Scientist: The target is ArsD, the arsenical resistance operon trans-acting repressor from Eubacterium.

Target sequence: MKHKNQITIFAPIGAVKETPEALQIAVTIHALKGAGVNIRLVNFTDSPQDYSENIAVEEVLLRDGPDVFPLTIVDGEVFQKKEYPHYGELLAWSAGVPQVL

Starting binder: DEEEEEERIRRKIRVFVMLFIMSRGNGRFDVRKVFRAIIEFAREKGISVDDVERLFRRLLREFADEGDEEETEEFLREFRRFFREFERRERRRR

Modelled complex:
């Protein structure tokens, strides 16, 4: 049992999949999955229900408004807004290391 | 309990509106998925289409810049058209 926390990254809703940032995070996630991390990247075009049915997403939208993406949620708790996390952050969060601010 | 449920409904519709507004920049997204989700939610909770439309119009003004009024009215016309087709199909199923 390497990694216990589930990480979900919500891409910006208006985003085009071909941006450099979108390609980079996809590569990072692929590497993390190969390392056994429980992580997924979702986008609105393929799965709008992931956004609308997630309580943490609903709460942050209602609290902070629409400008919160990309949004990273770890086990139902918001860990990062407006920026994609780096590889090291995701690896640490997957192992249960507390959020740094 | 009834006030808590009403507030939960209002919060959910507000989330749908935010998701709609943000999705307008996504040229690949089929907005009819949002229409269907809203209609199914409204029917489950007993909310009239007129009430949904009124709340949508109000919330769209909160988030939209002034240049979006024409798109807002176009959206509301499309929503009403979609809803009337949906109702027609449901009656024929009976």
């Amino acid at each position: 049992m390497k990694h216990k926390n589930q990480i979900t990254i919500f891409a910006p809703i208006g985003a085009v999949k071909e941006t450099p940032e979108a390609l980079q995070i996809a590569v990072t996630i692929h590497a993390l999955k190969g390392a056994g991390v429980n992580i997924r990247l979702v986008n609105f075009t393929d799965s709008p229900q992931d956004y609308s049915e997630n309580i943490a997403v609903e709460e942050v939208l209602l609290r902070d408004g629409p400008d919160v993406f990309p949004l990273t949620i770890v086990d139902g708790e918001v860990f990062q807004k407006k920026e994609y996390p780096h590889y090291g952050e995701l690896l640490a969060w997957s192992a249960g290391v507390p959020q740094v601010l | 309990d009834e006030e808590e449920e009403e507030e939960r409904i209002r919060r959910k519709i507000r989330v749908f509106v935010m998701l709609f507004i943000m999705s307008r920049g996504n040229g690949r997204f089929d907005v009819r998925k949002v229409f269907r989700a809203i209609i199914e939610f409204a029917r489950e909770k007993g909310i009239s289409v007129d009430d949904v439309e009124r709340l949508f119009r109000r919330l769209l003004r909160e988030f939209a810049d002034e240049g979006d009024e024409e798109e807002t009215e176009e959206f509301l016309r499309e929503f009403r058209r979609f809803f009337r087709e949906f109702e027609r199909r449901e009656r024929r199923r009976r």

Colleague: Every structure and binding outcome here comes from computational prediction, not measurement.

Scientist: How would you rate the binder swaps M18S/E87L for affinity?

Colleague: Strongly negative, by prediction. M18, on the binder's first helix, rests against the target's L61, L62, G65 and P66, while E87, on the fourth, has no lasting contact. The variant has no reliable bound arrangement. Small, polar serine probably cannot cover that nonpolar patch, though neither swap is isolated.

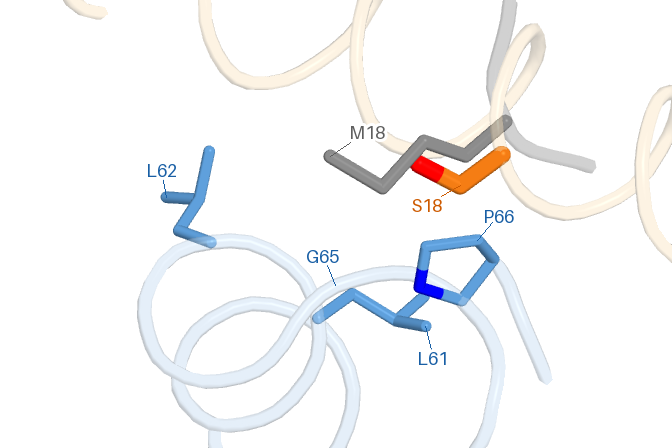
M18S beside the target's L61, L62, G65 and P66, with the old side chain gray, the new one orange and target residues blue. Throughout, dashed lines are the polar contacts of just the one model drawn; the description keeps to bonds found in a majority of the models.

Scientist: Would it bind better or worse after R14K/M18S?

Colleague: Much worse, the prediction says. Binder R14 originally leans on the target's L62. Lysine keeps its charge, yet again no convincing complex forms, which casts suspicion on the shared M18S.

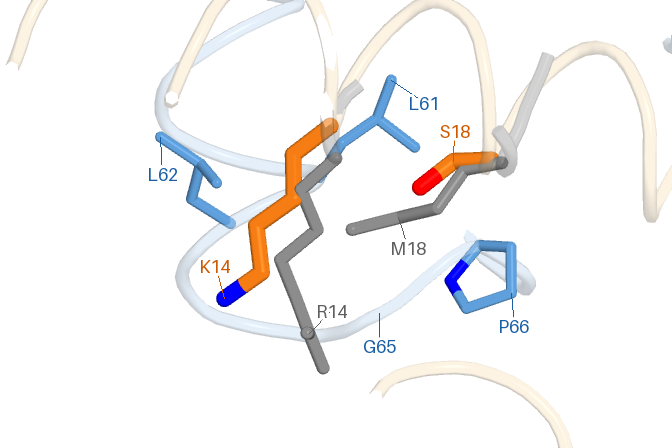
R14K/M18S near the target's L61, L62, G65 and P66.

Scientist: Suppose R11V/R28Y were present. Would it become a poorer binder?

Colleague: Yes, a far poorer one in the model. Binder R11 lies against the target's L62, and R28, on the second helix, grazes its T45. The variant's placement is uncertain, so I can't tell whether the branched valine or the bulky tyrosine matters more.

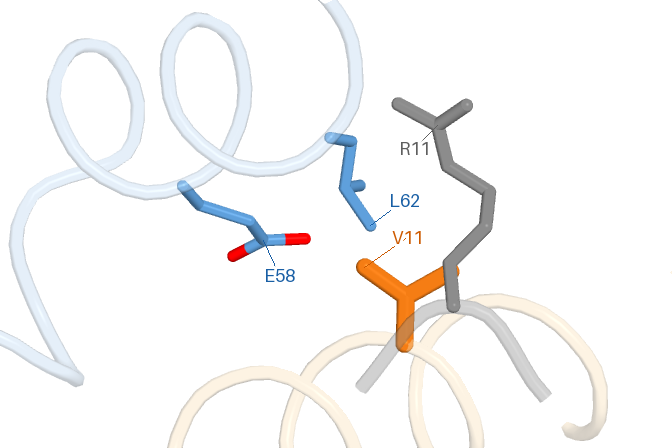
R11V with the target's E58 and L62.

Scientist: Is the binder improved by M18S/E53K?

Colleague: It appears not; predicted binding worsens sharply, with no dependable pose. The binder's E53, on its third helix, has no regular contact to lose. M18S has now fared badly with different partners, suggesting that the methionine's hydrophobic packing matters.

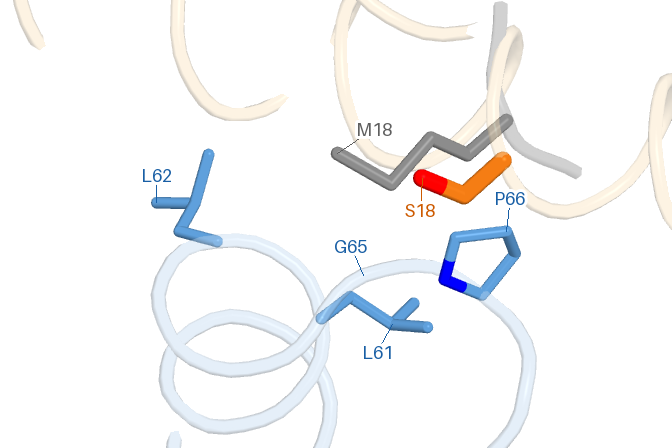
M18S among the target's L61, L62, G65 and P66.

Scientist: Is binding impaired by M22A/R28K?

Colleague: No, it's predicted to be preserved. Binder M22 touches the target's I13, P66 and F69, whereas alanine keeps only P66. K28 brushes the target's V16 instead of T45. Binder L19 gains the target's I13 and L61, and I21 gains P66, but S23 leaves F44 and N26 loses its hydrogen bonds to I13 and T45. Gains and losses may cancel. The starting design remains the running best.

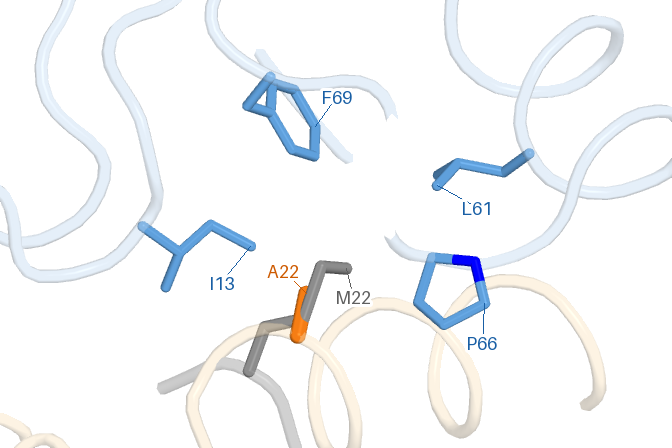
M22A with the target's I13, L61, P66 and F69.

Scientist: How does M22A/D30L rate?

Colleague: Positive, according to the prediction. Binder A22 only skims the target's I13 and P66, but on the second helix, L30 packs against its I13 and T45, where aspartate made no stable contact. Binder L19, I21 and K33 gain the target's L61, P66 and P48 respectively, while L19 and S23 leave F44 and N26 loses its bond to T45. Since M22A was neutral with another partner, the new hydrophobic contact from leucine is the likelier benefit. Both swaps enter the running best.

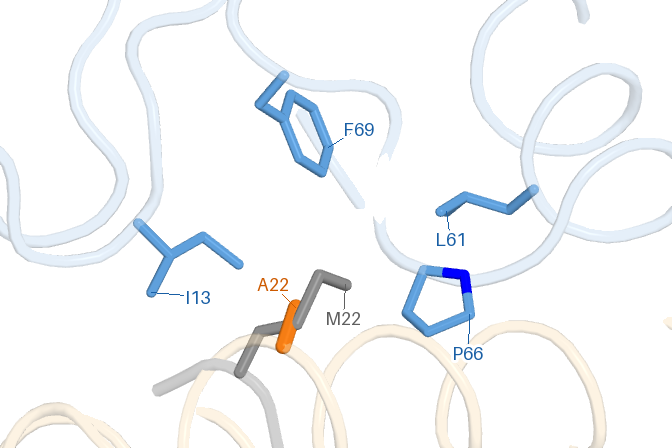
M22A near the target's I13, L61, P66 and F69.

Scientist: Better or worse after S23A/D50R?

Colleague: Better, as modelled, and both are carried forward. Binder residue 23 just grazes the target's I13 either way, and residue 50, on the third helix, stays out of the interface. Alanine favors helices, and arginine might suit this acidic target, but the contacts don't explain the gain.

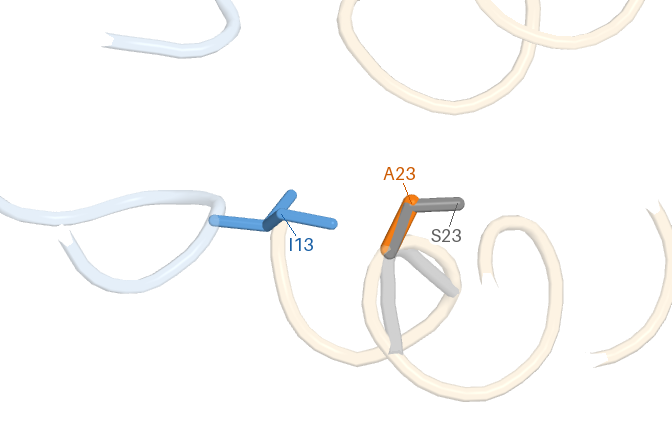
S23A next to the target's I13.

Scientist: Would M18F/A23T make it a poorer binder?

Colleague: Yes, it's expected to be poorer. Binder F18 covers the target's L61, G65 and P66, as methionine does in the running best. T23 presses on the target's I13 and F44, going beyond alanine's light touch, while binder F16 loses the target's S52. The added bulk may shift the helix, or threonine may weaken it, so more contact need not help.

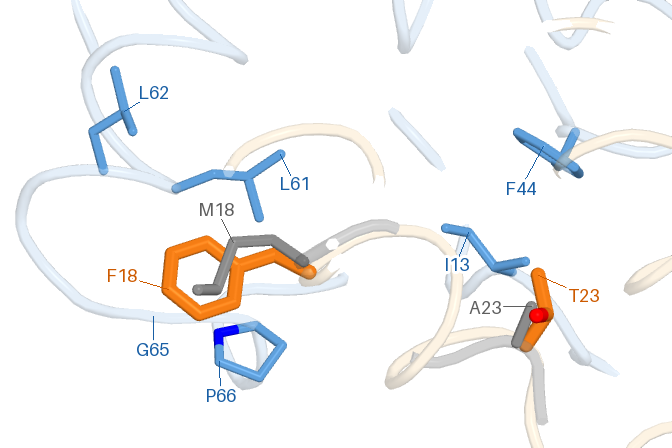
M18F/A23T with the target's I13, F44, L61, G65 and P66.

Scientist: Does R10K improve it?

Colleague: It appears not; predicted binding is about the same. This first-helix position keeps its charge and engages the target in neither form. Binder E44 comes near the target's like-charged E53, at no evident cost. The swap is not kept.

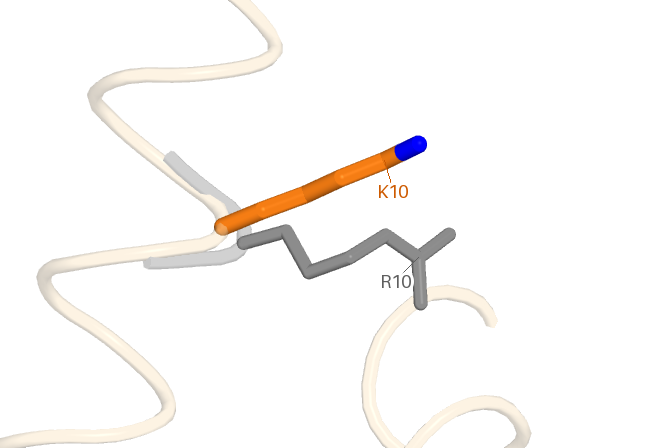
R10K, with no target residue close enough to draw.

Scientist: Does K12A/L30F impair binding?

Colleague: Yes, the model has it impaired. Binder K12 hydrogen-bonds to the backbone of the target's S52 and forms a salt bridge with its E58; alanine does neither. F30 keeps the target's I13 and T45 and adds G14, but binder N26 loses its bond to the I13 backbone. Binder R11 takes up the E58 salt bridge and K33 gains F44, apparently without making up for the lost polar anchors.

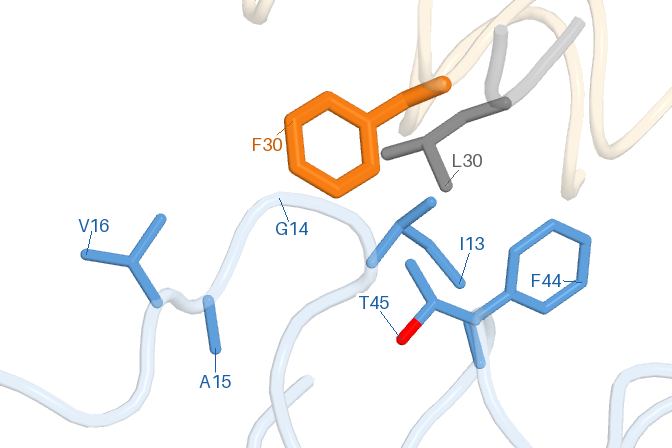
L30F beside the target's I13, G14, F44 and T45.

Scientist: How would you rate V17A?

Colleague: Negative, in the prediction. Neither side chain holds a contact with the target, so the interface offers no explanation. Perhaps valine supports the first helix within the binder's own fold.

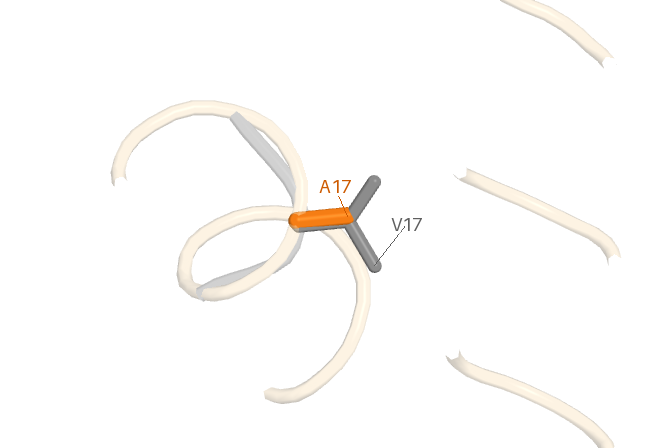
V17A, with no target residue near enough to show.

Scientist: Would binding be better or worse with K12Y/V34A?

Colleague: Far worse, by prediction, and no pose is trustworthy. Tyrosine lacks the charge that binder K12 offers the target's E58, and alanine has less reach than binder V34, which meets the target's F44 from the second helix. Either loss could be responsible.

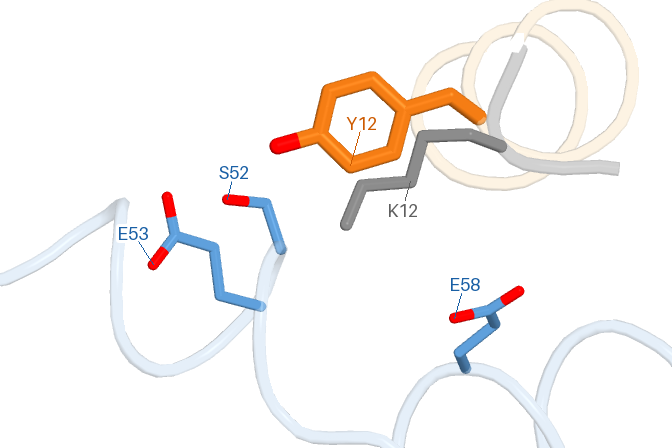
K12Y near the target's S52, E53 and E58.

Scientist: Suppose it carried L30N/K33T. Would it be a poorer binder?

Colleague: Yes, much poorer, as computed. Binder N30 gives up leucine's hold on the target's I13 and T45. Binder K33 lies along the target's T45 and P48 and hydrogen-bonds to the T45 backbone, whereas the short threonine meets only F44. Binder F29 also loses T45. L19 and A22 gain the target's F69, and L19 its I13, but that seems a poor trade for the second helix's grip.

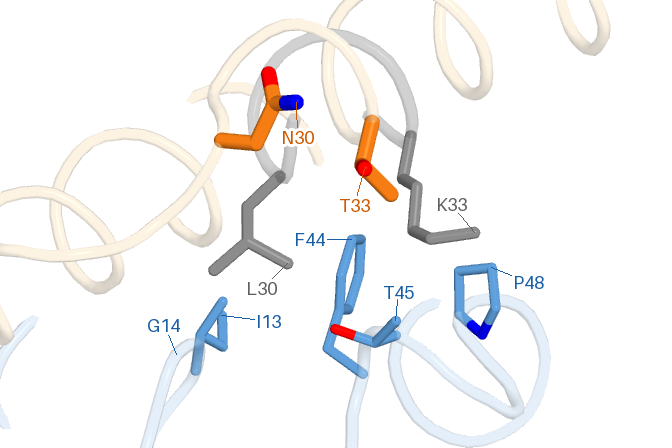
L30N/K33T with the target's I13, G14, F44, T45 and P48.

Scientist: Is it improved by A23P?

Colleague: It appears not; predicted binding falls steeply, leaving no credible complex. Alanine makes only glancing contact with the target's I13, so the cause is probably structural. Proline lacks a backbone amide hydrogen and could distort the first helix just before the loop carrying binder N26.

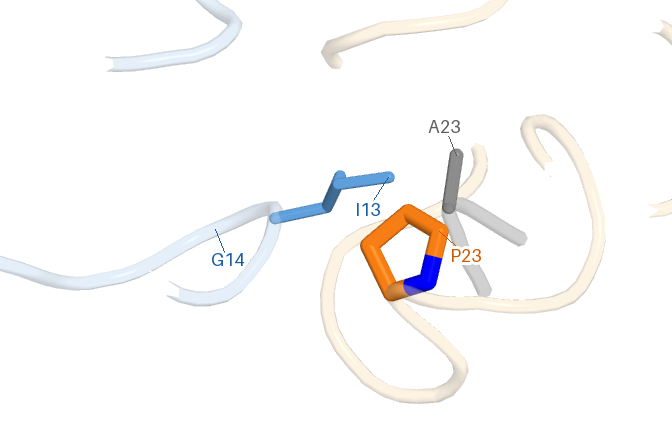
A23P laid onto the earlier design's pose, beside the target's I13 and G14.

Scientist: Is binding impaired by L19H/V34T?

Colleague: Yes, severely in the prediction, with no settled placement. Binder L19 sits against the target's S52 and L61, and V34 against its F44. Both swaps put polar groups into largely nonpolar contacts, where shedding water is likely costly, though their effects can't be separated.

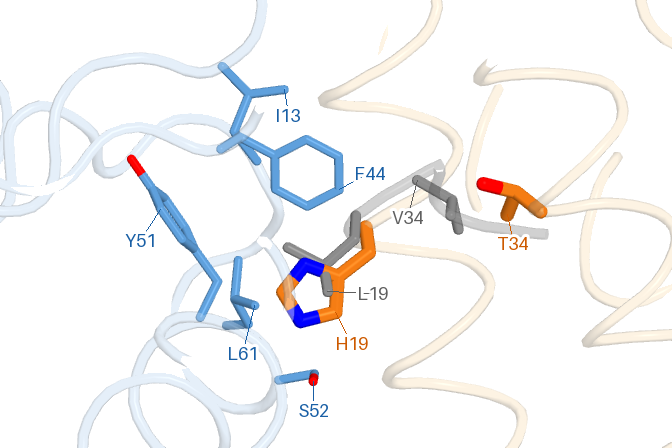
L19H/V34T with the target's I13, F44, Y51, S52 and L61.

Scientist: What's the rating for A37L/E53K?

Colleague: Positive, the model says, and both join the running best. Binder A37, on the second helix, has no consistent contact, but leucine reaches the target's F44, P48 and Q49. Binder K33 also gains F44, while F16 loses S52. Binder residue 53 stays clear of the target. Extra nonpolar packing is the natural explanation, although the charge reversal may contribute.

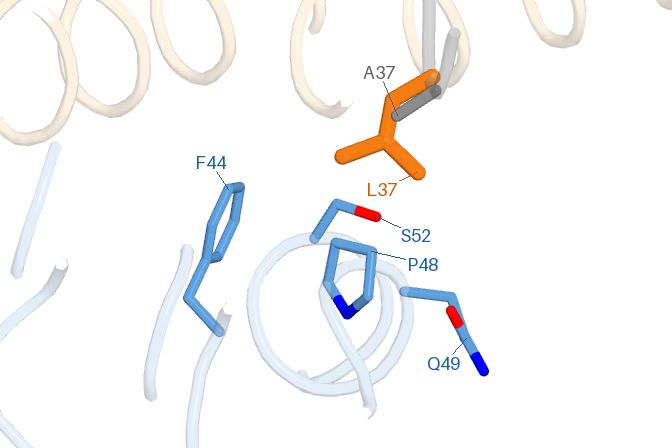
A37L beside the target's F44, P48, Q49 and S52.

Scientist: Better or worse after R11M/L30T?

Colleague: Much worse, as predicted, and the binder sits differently. Its residue 11 moves from the target's L62 to P48 and Q49, while T30 loses leucine's contacts with I13 and T45. This echoes L30N and suggests position 30 needs a sizeable hydrophobic group, though both came with another swap.

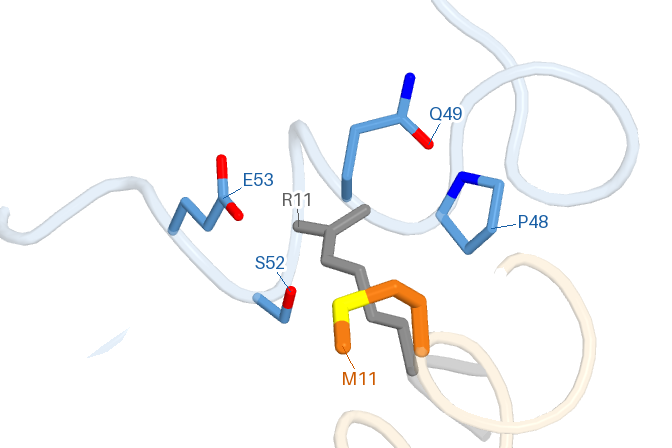
R11M with the old binder laid onto the new pose, near the target's P48, Q49, S52 and E53.

Scientist: Would R11A/M18I make it a poorer binder?

Colleague: No, it's expected to be about as good, and the running best stands. Binder A11 only brushes the target's E58 and L62, while I18 keeps L61, G65 and P66 and adds L62. Binder L19 loses the target's S52, and K33 its F44. Isoleucine thus seems an adequate stand-in for methionine, and the arginine looks dispensable, at least in this pairing.

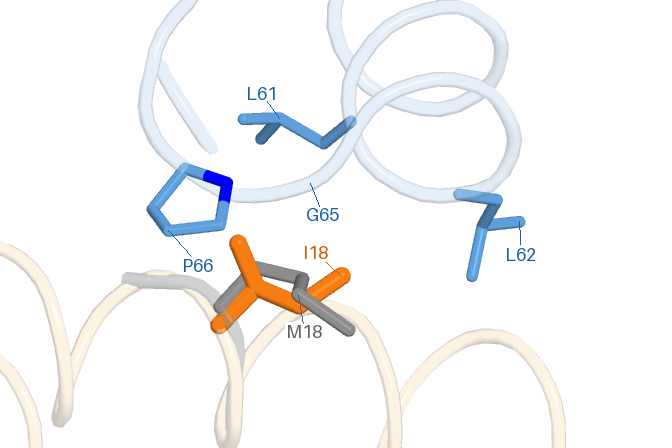
M18I against the target's L61, L62, G65 and P66.

Scientist: Is the binder improved by F75I?

Colleague: It appears so in the prediction, and the swap is kept. This fourth-helix position has no persistent target contact before or after. Isoleucine might fit the binder's own fold better, but the contacts give no reason.

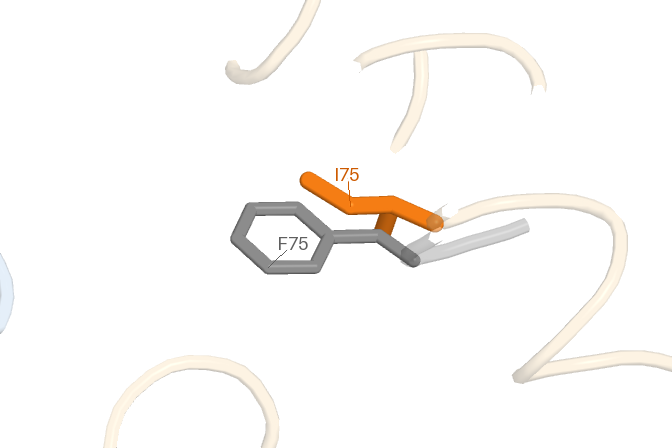
F75I, with no target residue within drawing range.

Scientist: Which design is best overall?

Colleague: The one carrying M22A/S23A/D30L/A37L/D50R/E53K/F75I. It is predicted to bind far better than the start, with a confidently modelled interface.

Final binder: DEEEEEERIRRKIRVFVMLFIAARGNGRFLVRKVFRLIIEFAREKGISVRDVKRLFRRLLREFADEGDEEETEEILREFRRFFREFERRERRRR

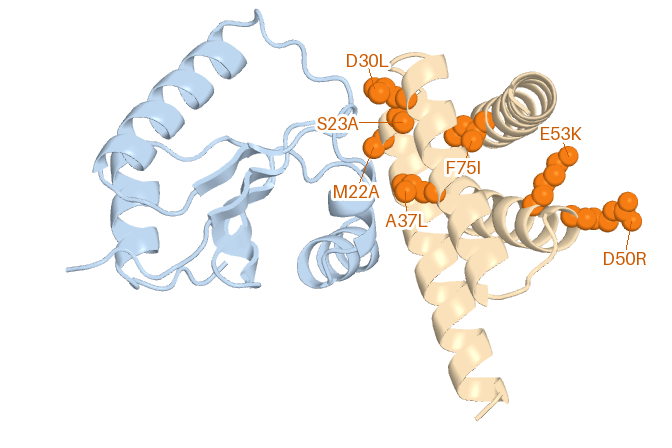
The whole final complex, with the target pale blue, the binder pale orange and side chains that differ from the start as orange spheres.

Scientist: What does this target want from a binder?

Colleague: The predictions favor two helices with nonpolar faces, edged by hydrogen bonds. On the first, binder V15, M18, L19 and I21 cover the target's patch around L61, L62, G65 and P66, and F63 joins from the third helix. Position 18 suits a flexible or branched hydrophobic side chain, methionine or isoleucine, while alanine serves at 22 and 23. On the second helix, they favor leucine at 30 against the target's I13, valine at 34 against F44, and leucine at 37 across F44, P48 and Q49.

Around the edge, binder K12, N26 and K33 bond to the target's backbone at S52, I13 and T45 respectively, and binder E40 bonds to Q49. The lysines' length and polar tips seem worth keeping. Away from the interface, valine at 17 and isoleucine at 75 are favored.

The predictions argue against proline at 23, serine at 18, and polar side chains at 19, 30 or 34. Designs with phenylalanine at 18 or 30 also fare worse. Apart from the proline, those warnings come from paired swaps, so each is an inference about its position.